A tryptophan, carried on a loop, stands out at the site examined here on a peptidase C39-like domain-containing protein from Rhizobiaceae. Its designed partner is a helical minibinder of 68 residues.

Target sequence: MSPTPYRQGRLDSLCGIYALINGFVHARRHDPLRYFPTKRLFMTLVERMAKIRGDTSFCGDGIDYDEFRKLAKAACRFHREEGNQFELLSPKALLDQPYPKKASDDVARREWFRAASAIPDAAVILDINTPWMSHWSVLAGVDGDRLLLFDSNGMRGIAMASTQAFLVIRMMGTSPA

Starting binder sequence: SERERYERLLEILKAALEDIDAHEEEVKKAYENGEMDSEDFEAMINRFKGLRNFIKEVIEELEKMLSS

Structure prediction before any mutation:
Amino acid sequence: MSPTPYRQGRLDSLCGIYALINGFVHARRHDPLRYFPTKRLFMTLVERMAKIRGDTSFCGDGIDYDEFRKLAKAACRFHREEGNQFELLSPKALLDQPYPKKASDDVARREWFRAASAIPDAAVILDINTPWMSHWSVLAGVDGDRLLLFDSNGMRGIAMASTQAFLVIRMMGTSPA
Amino acid sequence: SERERYERLLEILKAALEDIDAHEEEVKKAYENGEMDSEDFEAMINRFKGLRNFIKEVIEELEKMLSS
Repeated sequence: MSPTPYRQGRLDSLCGIYALINGFVHARRHDPLRYFPTKRLFMTLVERMAKIRGDTSFCGDGIDYDEFRKLAKAACRFHREEGNQFELLSPKALLDQPYPKKASDDVARREWFRAASAIPDAAVILDINTPWMSHWSVLAGVDGDRLLLFDSNGMRGIAMASTQAFLVIRMMGTSPA
Repeated sequence: SERERYERLLEILKAALEDIDAHEEEVKKAYENGEMDSEDFEAMINRFKGLRNFIKEVIEELEKMLSS
């Protein structure tokens, strides 16, 4: 059976927004006193996405990279209005070591993902691509050749070879652990 | 208009729950066809469960906001 380029439309957009929200939750995992209702952020981001796309729906292939960055910036503004400061970084800017882009460079990639996941005030948004699906998630850890993912029901893994780091959310004003 | 905003959001999210069910079925078929291993399958299924649960919570919030 050949892979199908399945277009998920509204679900892909909401998966991206959900991943972005989880990224902010994960980035502040060590400072829970600044918790803000994530449902209101989600509604704000859905409305923002509707403005970006037009009024009627999110009919399309999901959130593209530029749209995701616009949503991430809107989320930073939302948190700033609540007294919480975040910055957005490219993966290249997170660590002193270079981000290894080649999926086949598994030793360097495992090392980078392990180091990135250890930063207590940062969350890495992952761009996951398999033959049948494109997907967004949040890095939680590394287990061999698999990346552990942060979500509301616990961590699950995905093949590291299927992933790229896309964006980093970093909480401002917090000391590294 | 604010009520219309909330009603539109509610429509979008209720439709999304149906989309999750359809995509979950697609993932199950991909696994049954040997296109993904059990670890990838469980990661994707667990993610749909998490998204479904979160969307249901947002829907509850919207319904609360729509009650005067």

All structures and binding outcomes described here are computed predictions, not measurements. Each variant is made from the incumbent, the best design so far, and compared with it.

## Variant 1: F54V

Predicted affinity for the target decreases following F54V. On the binder's second helix, Phe54 lies against target Tyr18, Ile21, Thr38, Lys39 and Phe42, whereas valine reaches only Tyr18. The smaller side chain probably leaves this largely hydrophobic patch underfilled.

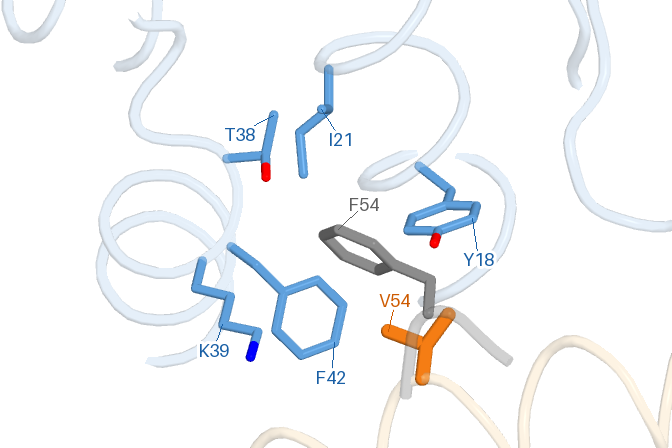
F54V, with the old side chain gray, the new one orange, and target Tyr18, Ile21, Thr38, Lys39 and Phe42 blue. Only one of the repeated predictions is pictured each time, with dashes for its possible hydrogen bonds; the description keeps to bonds found in a majority of the models.

## Variant 2: F54S

The F54S mutation lowers the binder's computed affinity. Serine also keeps only target Tyr18, and the binder shifts position. Since small polar and small apolar replacements both lose ground, the missing ring is the likely cause.

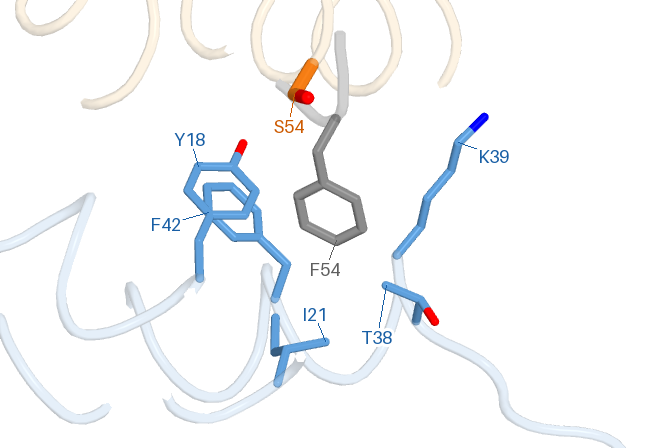
F54S beside target Tyr18, Ile21 and Phe42.

## Variant 3: I12V/L13A/N53D

Comparing I12V/L13A/N53D with the incumbent gives the incumbent a large predicted advantage. On the first helix, Val12 touches target Phe58, but Ala13 loses leucine's contact with target Phe42. Binder position 53 has no lasting contact in either form. Reduced hydrophobic packing is a plausible explanation, although no mutation is isolated.

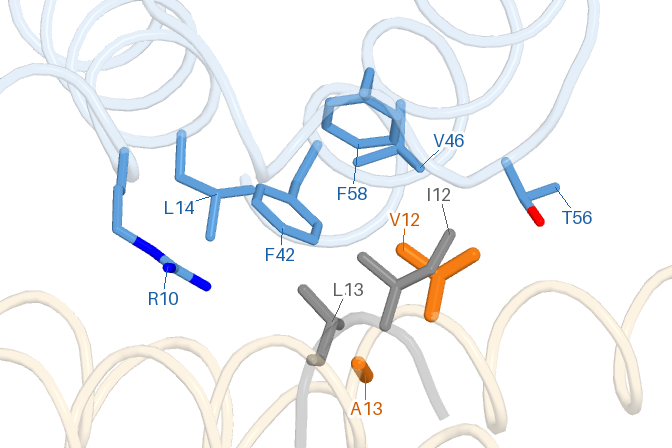
I12V and L13A near target Leu14, Phe42, Val46 and Phe58.

## Variant 4: E26S/L51P/F54I

Modelling E26S/L51P/F54I suggests much poorer binding. In a shifted pose, binder residue 26 leaves target Tyr6, residue 51 trades target Cys15 and Tyr18 for Leu11, and residue 54 retains only target Tyr18 and Phe42. Proline may also distort the second helix, but these effects cannot be separated.

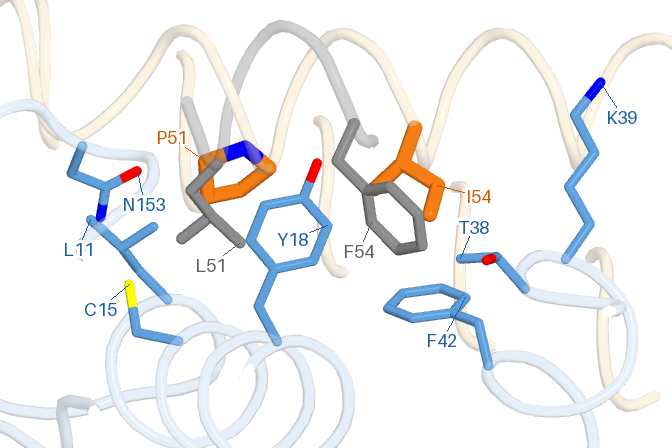
F54I and L51P with target Leu11, Cys15, Tyr18 and Phe42.

## Variant 5: D19N/G50R/E57M

Predicted binding deteriorates sharply after D19N/G50R/E57M. In the incumbent, Asp19 forms a salt bridge with target Arg10, Gly50 grazes target Tyr18 and Asn153, and Glu57 rests against target Lys39. The variant cannot be placed reliably, so its contacts are unknown. Removing acids beside basic residues could be responsible, as could crowding by the new arginine.

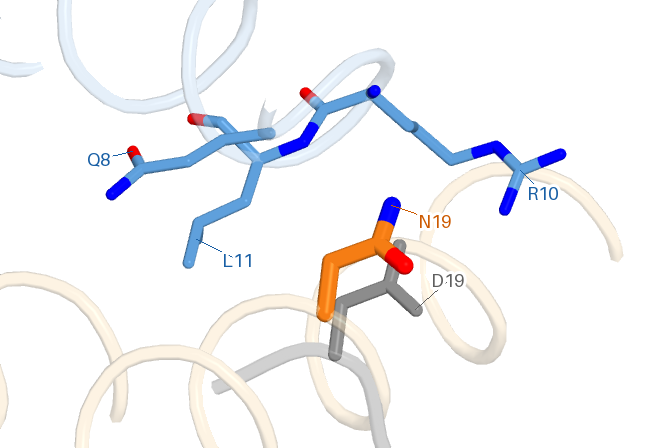
D19N laid onto the incumbent's pose, near target Gln8, Arg10 and Leu11.

## Variant 6: L51W

With L51W, expected affinity worsens. Tryptophan keeps leucine's contacts with target Cys15 and Tyr18 and adds Leu11, so contacts alone do not explain the loss. The starting design remains the incumbent.

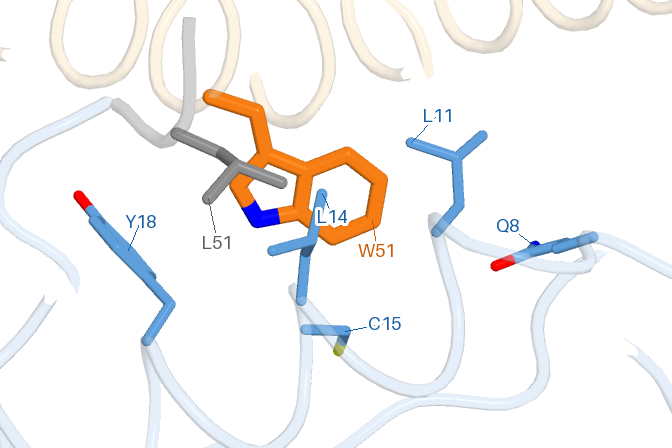
L51W among target Leu11, Leu14, Cys15 and Tyr18.

## Variant 7: H23E/G50S/F54Y

Relative to the incumbent, computed affinity increases following H23E/G50S/F54Y, and all three mutations are carried forward. Binder Ser50 hydrogen-bonds to target Tyr18 and the backbone of Asp151. Binder Tyr54 keeps a ring against target Tyr18 and Phe42 while adding hydrogen bonds to Thr38. Binder residue 23 retains target Leu11 but loses Tyr6 and Gln8. The new hydroxyls plausibly help by finding polar partners, although the gain belongs to the set.

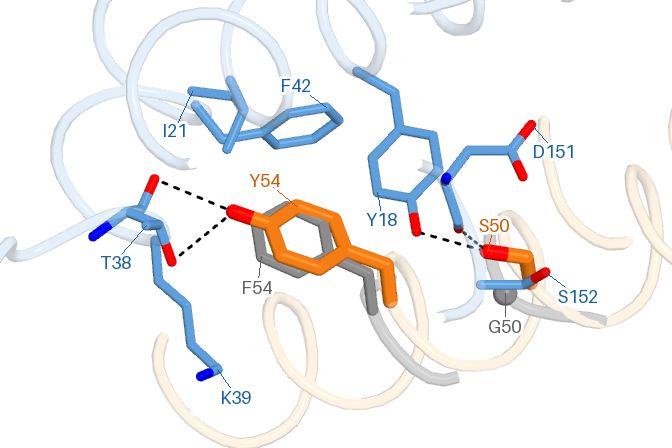
F54Y and G50S with target Tyr18, Thr38, Phe42 and Asp151.

## Variant 8: E35S/L51W/E61D

The E35S/L51W/E61D combination reduces predicted affinity. In the binder's loop, residue 35 loses a backbone hydrogen bond to target Trp132. Binder Trp51 spreads from target Tyr18 to Leu11, Leu14, Cys15 and Asn153, while residue 61 switches its salt bridge from target Arg40 to Lys39. The binder moves, parting its Met36 from target Trp132 and breaking its Glu39 bridge to target Arg146. Together these losses may outweigh the added packing.

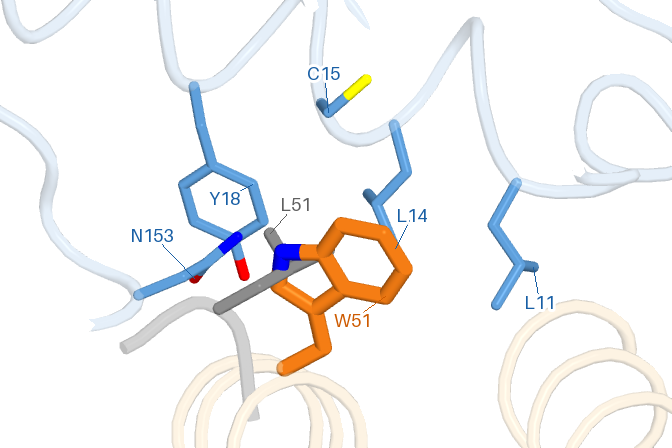
L51W with target Leu11, Leu14, Cys15, Tyr18 and Asn153.

## Variant 9: R5Y

Between R5Y and the incumbent, predicted binding strongly favors the incumbent. Arg5, early in the binder's first helix, forms a salt bridge with target Glu47, and the variant has no dependable placement. Neutral tyrosine cannot supply that charge pair, which may anchor this end of the helix.

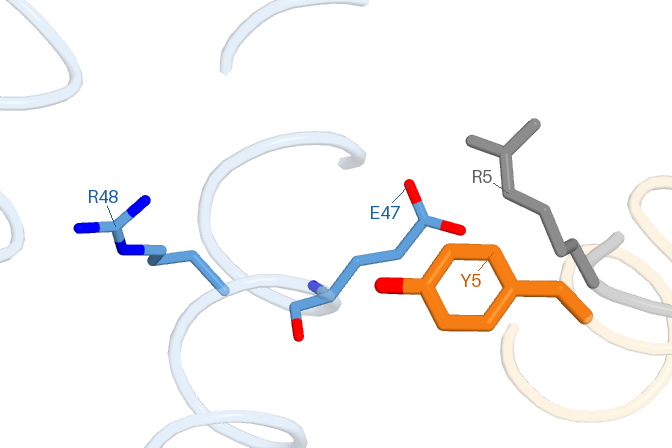
R5Y laid onto the incumbent's pose, beside target Glu47 and Arg48.

## Variant 10: L51W

Modelling L51W alone on this incumbent suggests poorer binding. Where leucine touches target Tyr18, tryptophan also reaches Leu11 and Cys15 and hydrogen-bonds to Asn153. However, the binder shifts, losing its Ser50 hydrogen bond to target Tyr18 and its Glu39 salt bridge to target Arg146. The indole may be too bulky to fit without a cost.

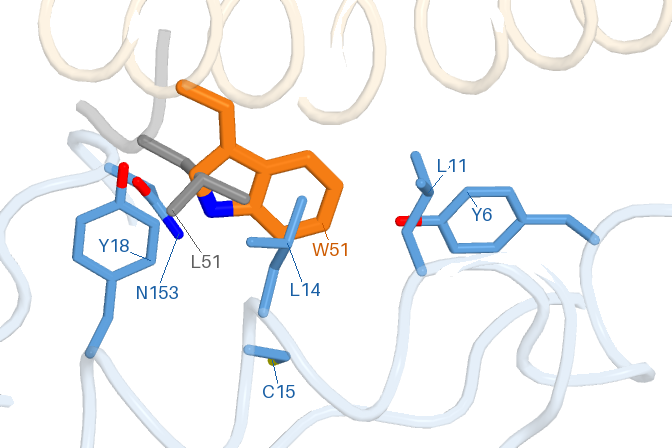
L51W near target Leu11, Cys15, Tyr18 and Asn153.

## Variant 11: N33R

Computed binding remains comparable after N33R, and the mutation is not kept. At the end of the binder's first helix, neither side chain engages the target consistently, which probably explains the tolerance.

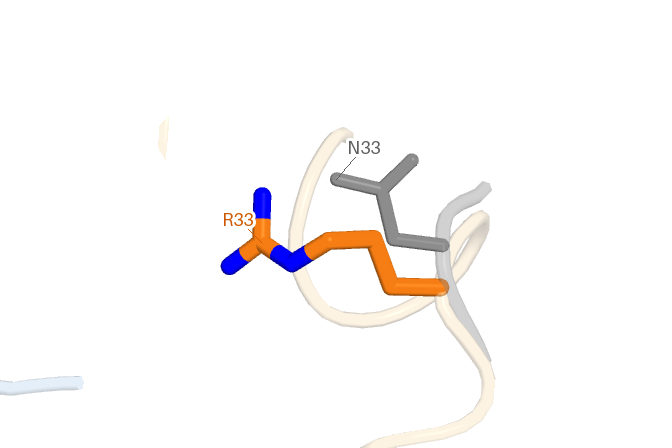
N33R, with no target residue close enough to draw.

## Variant 12: D19L

With D19L, predicted affinity worsens greatly. Binder Asp19 lies against target Arg7 and pairs with Arg10, whereas leucine touches target Cys59 in an altered pose. Binder Glu23 takes over the Arg10 bridge, but Tyr54 loses a hydrogen bond to target Thr38. An acid at position 19 appears to help hold the binder in register.

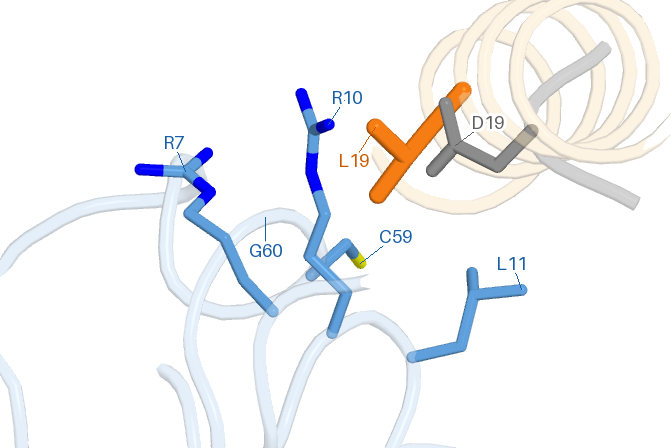
D19L with target Arg7, Arg10 and Cys59.

## Variant 13: I12A

Modelled affinity falls far below the incumbent's following I12A. Binder Ile12 nestles against target Val46 and Phe58, and with alanine no reliable arrangement emerges. A methyl group is probably too small to cover this apolar surface.

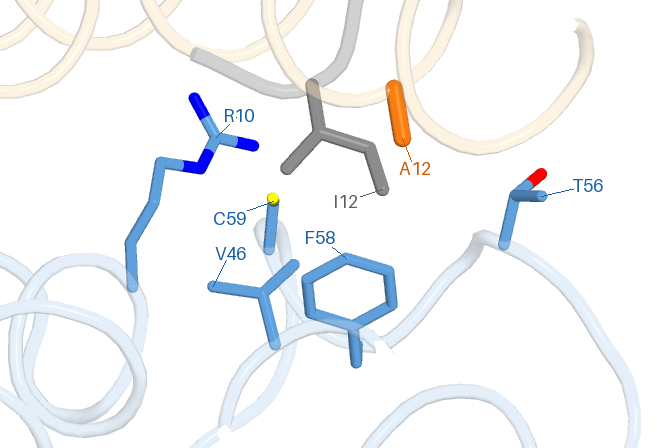
I12A near target Val46, Thr56 and Phe58.

## Variant 14: R47M

The R47M mutation increases predicted affinity and joins the incumbent. On the second helix, arginine touches only target His135, while methionine also meets Leu149 and Asp151. Nearby, binder Met44 gains contact with target Thr130 and Trp132. A flexible, uncharged side chain probably settles against these strands without the cost of burying a charge.

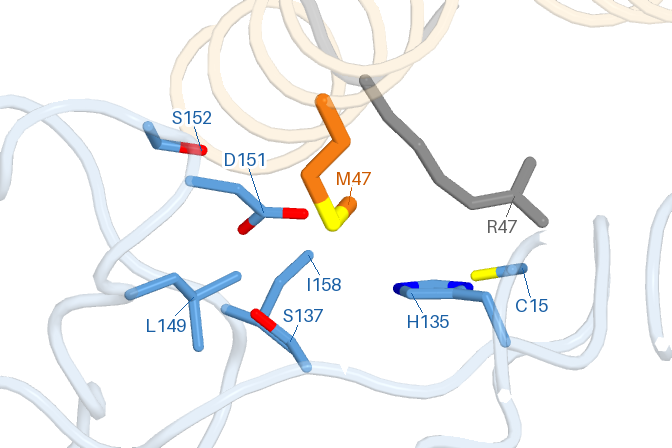
R47M beside target His135, Leu149 and Asp151.

## Variant 15: L51W

Against the updated incumbent, L51W is at a large predicted disadvantage. Tryptophan adds target Leu11 and Leu14 to leucine's partners, Cys15 and Tyr18, but the binder is displaced: its Asp19 and Ala22 leave target Arg7, and its Glu39 stops packing against target Arg146. Excess bulk is again the likely cause.

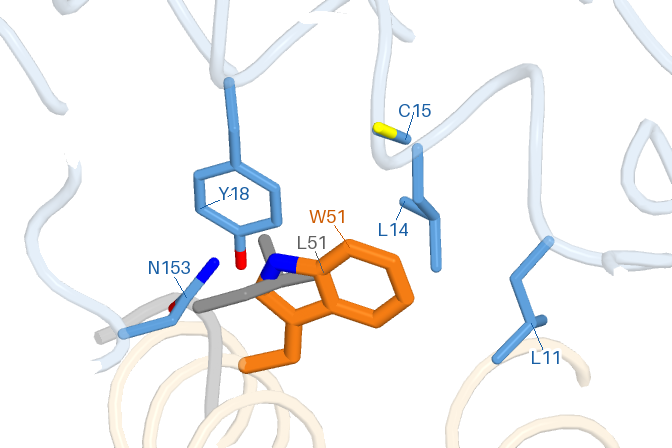
L51W surrounded by target Leu11, Leu14, Cys15 and Tyr18.

## What the predictions favor

The best design carries H23E/R47M/G50S/F54Y. It is predicted to bind far better than the start, with a confidently modelled interface.

Final binder sequence: SERERYERLLEILKAALEDIDAEEEEVKKAYENGEMDSEDFEAMINMFKSLRNYIKEVIEELEKMLSS

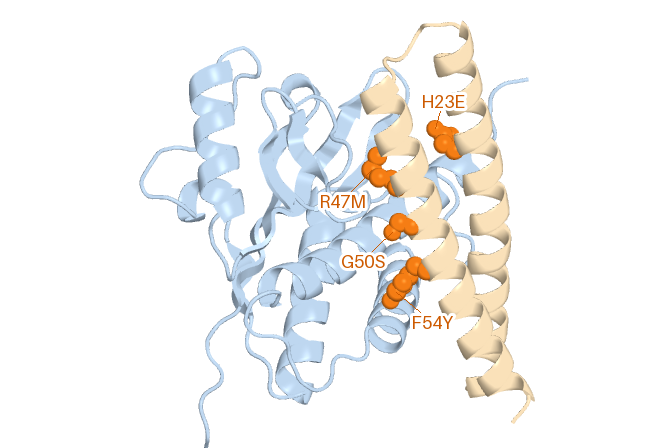
The final complex, with the target pale blue, the binder pale orange, and side chains that differ from the start as orange spheres.

On the binder's first helix, the predictions favor complementary charges flanking a hydrophobic stretch: Arg5 for target Glu47, Asp19 for target Arg10, and substantial aliphatic side chains at position 12 and probably 13. In the binder's loop, Glu35 and Met36 engage target Trp132, though neither is tested alone.

On the second helix, they favor methionine at 47 against the target's strands, leucine at 51 against target Cys15 and Tyr18, and an aromatic ring at 54 against target Tyr18 and Phe42. Hydroxyls at 50 and 54 are supported only as a set with Glu23. The changes to avoid are neutralizing position 5 or 19, shrinking 12 to alanine, removing the ring at 54, and placing tryptophan at 51, where extra contacts consistently accompany weaker predicted binding.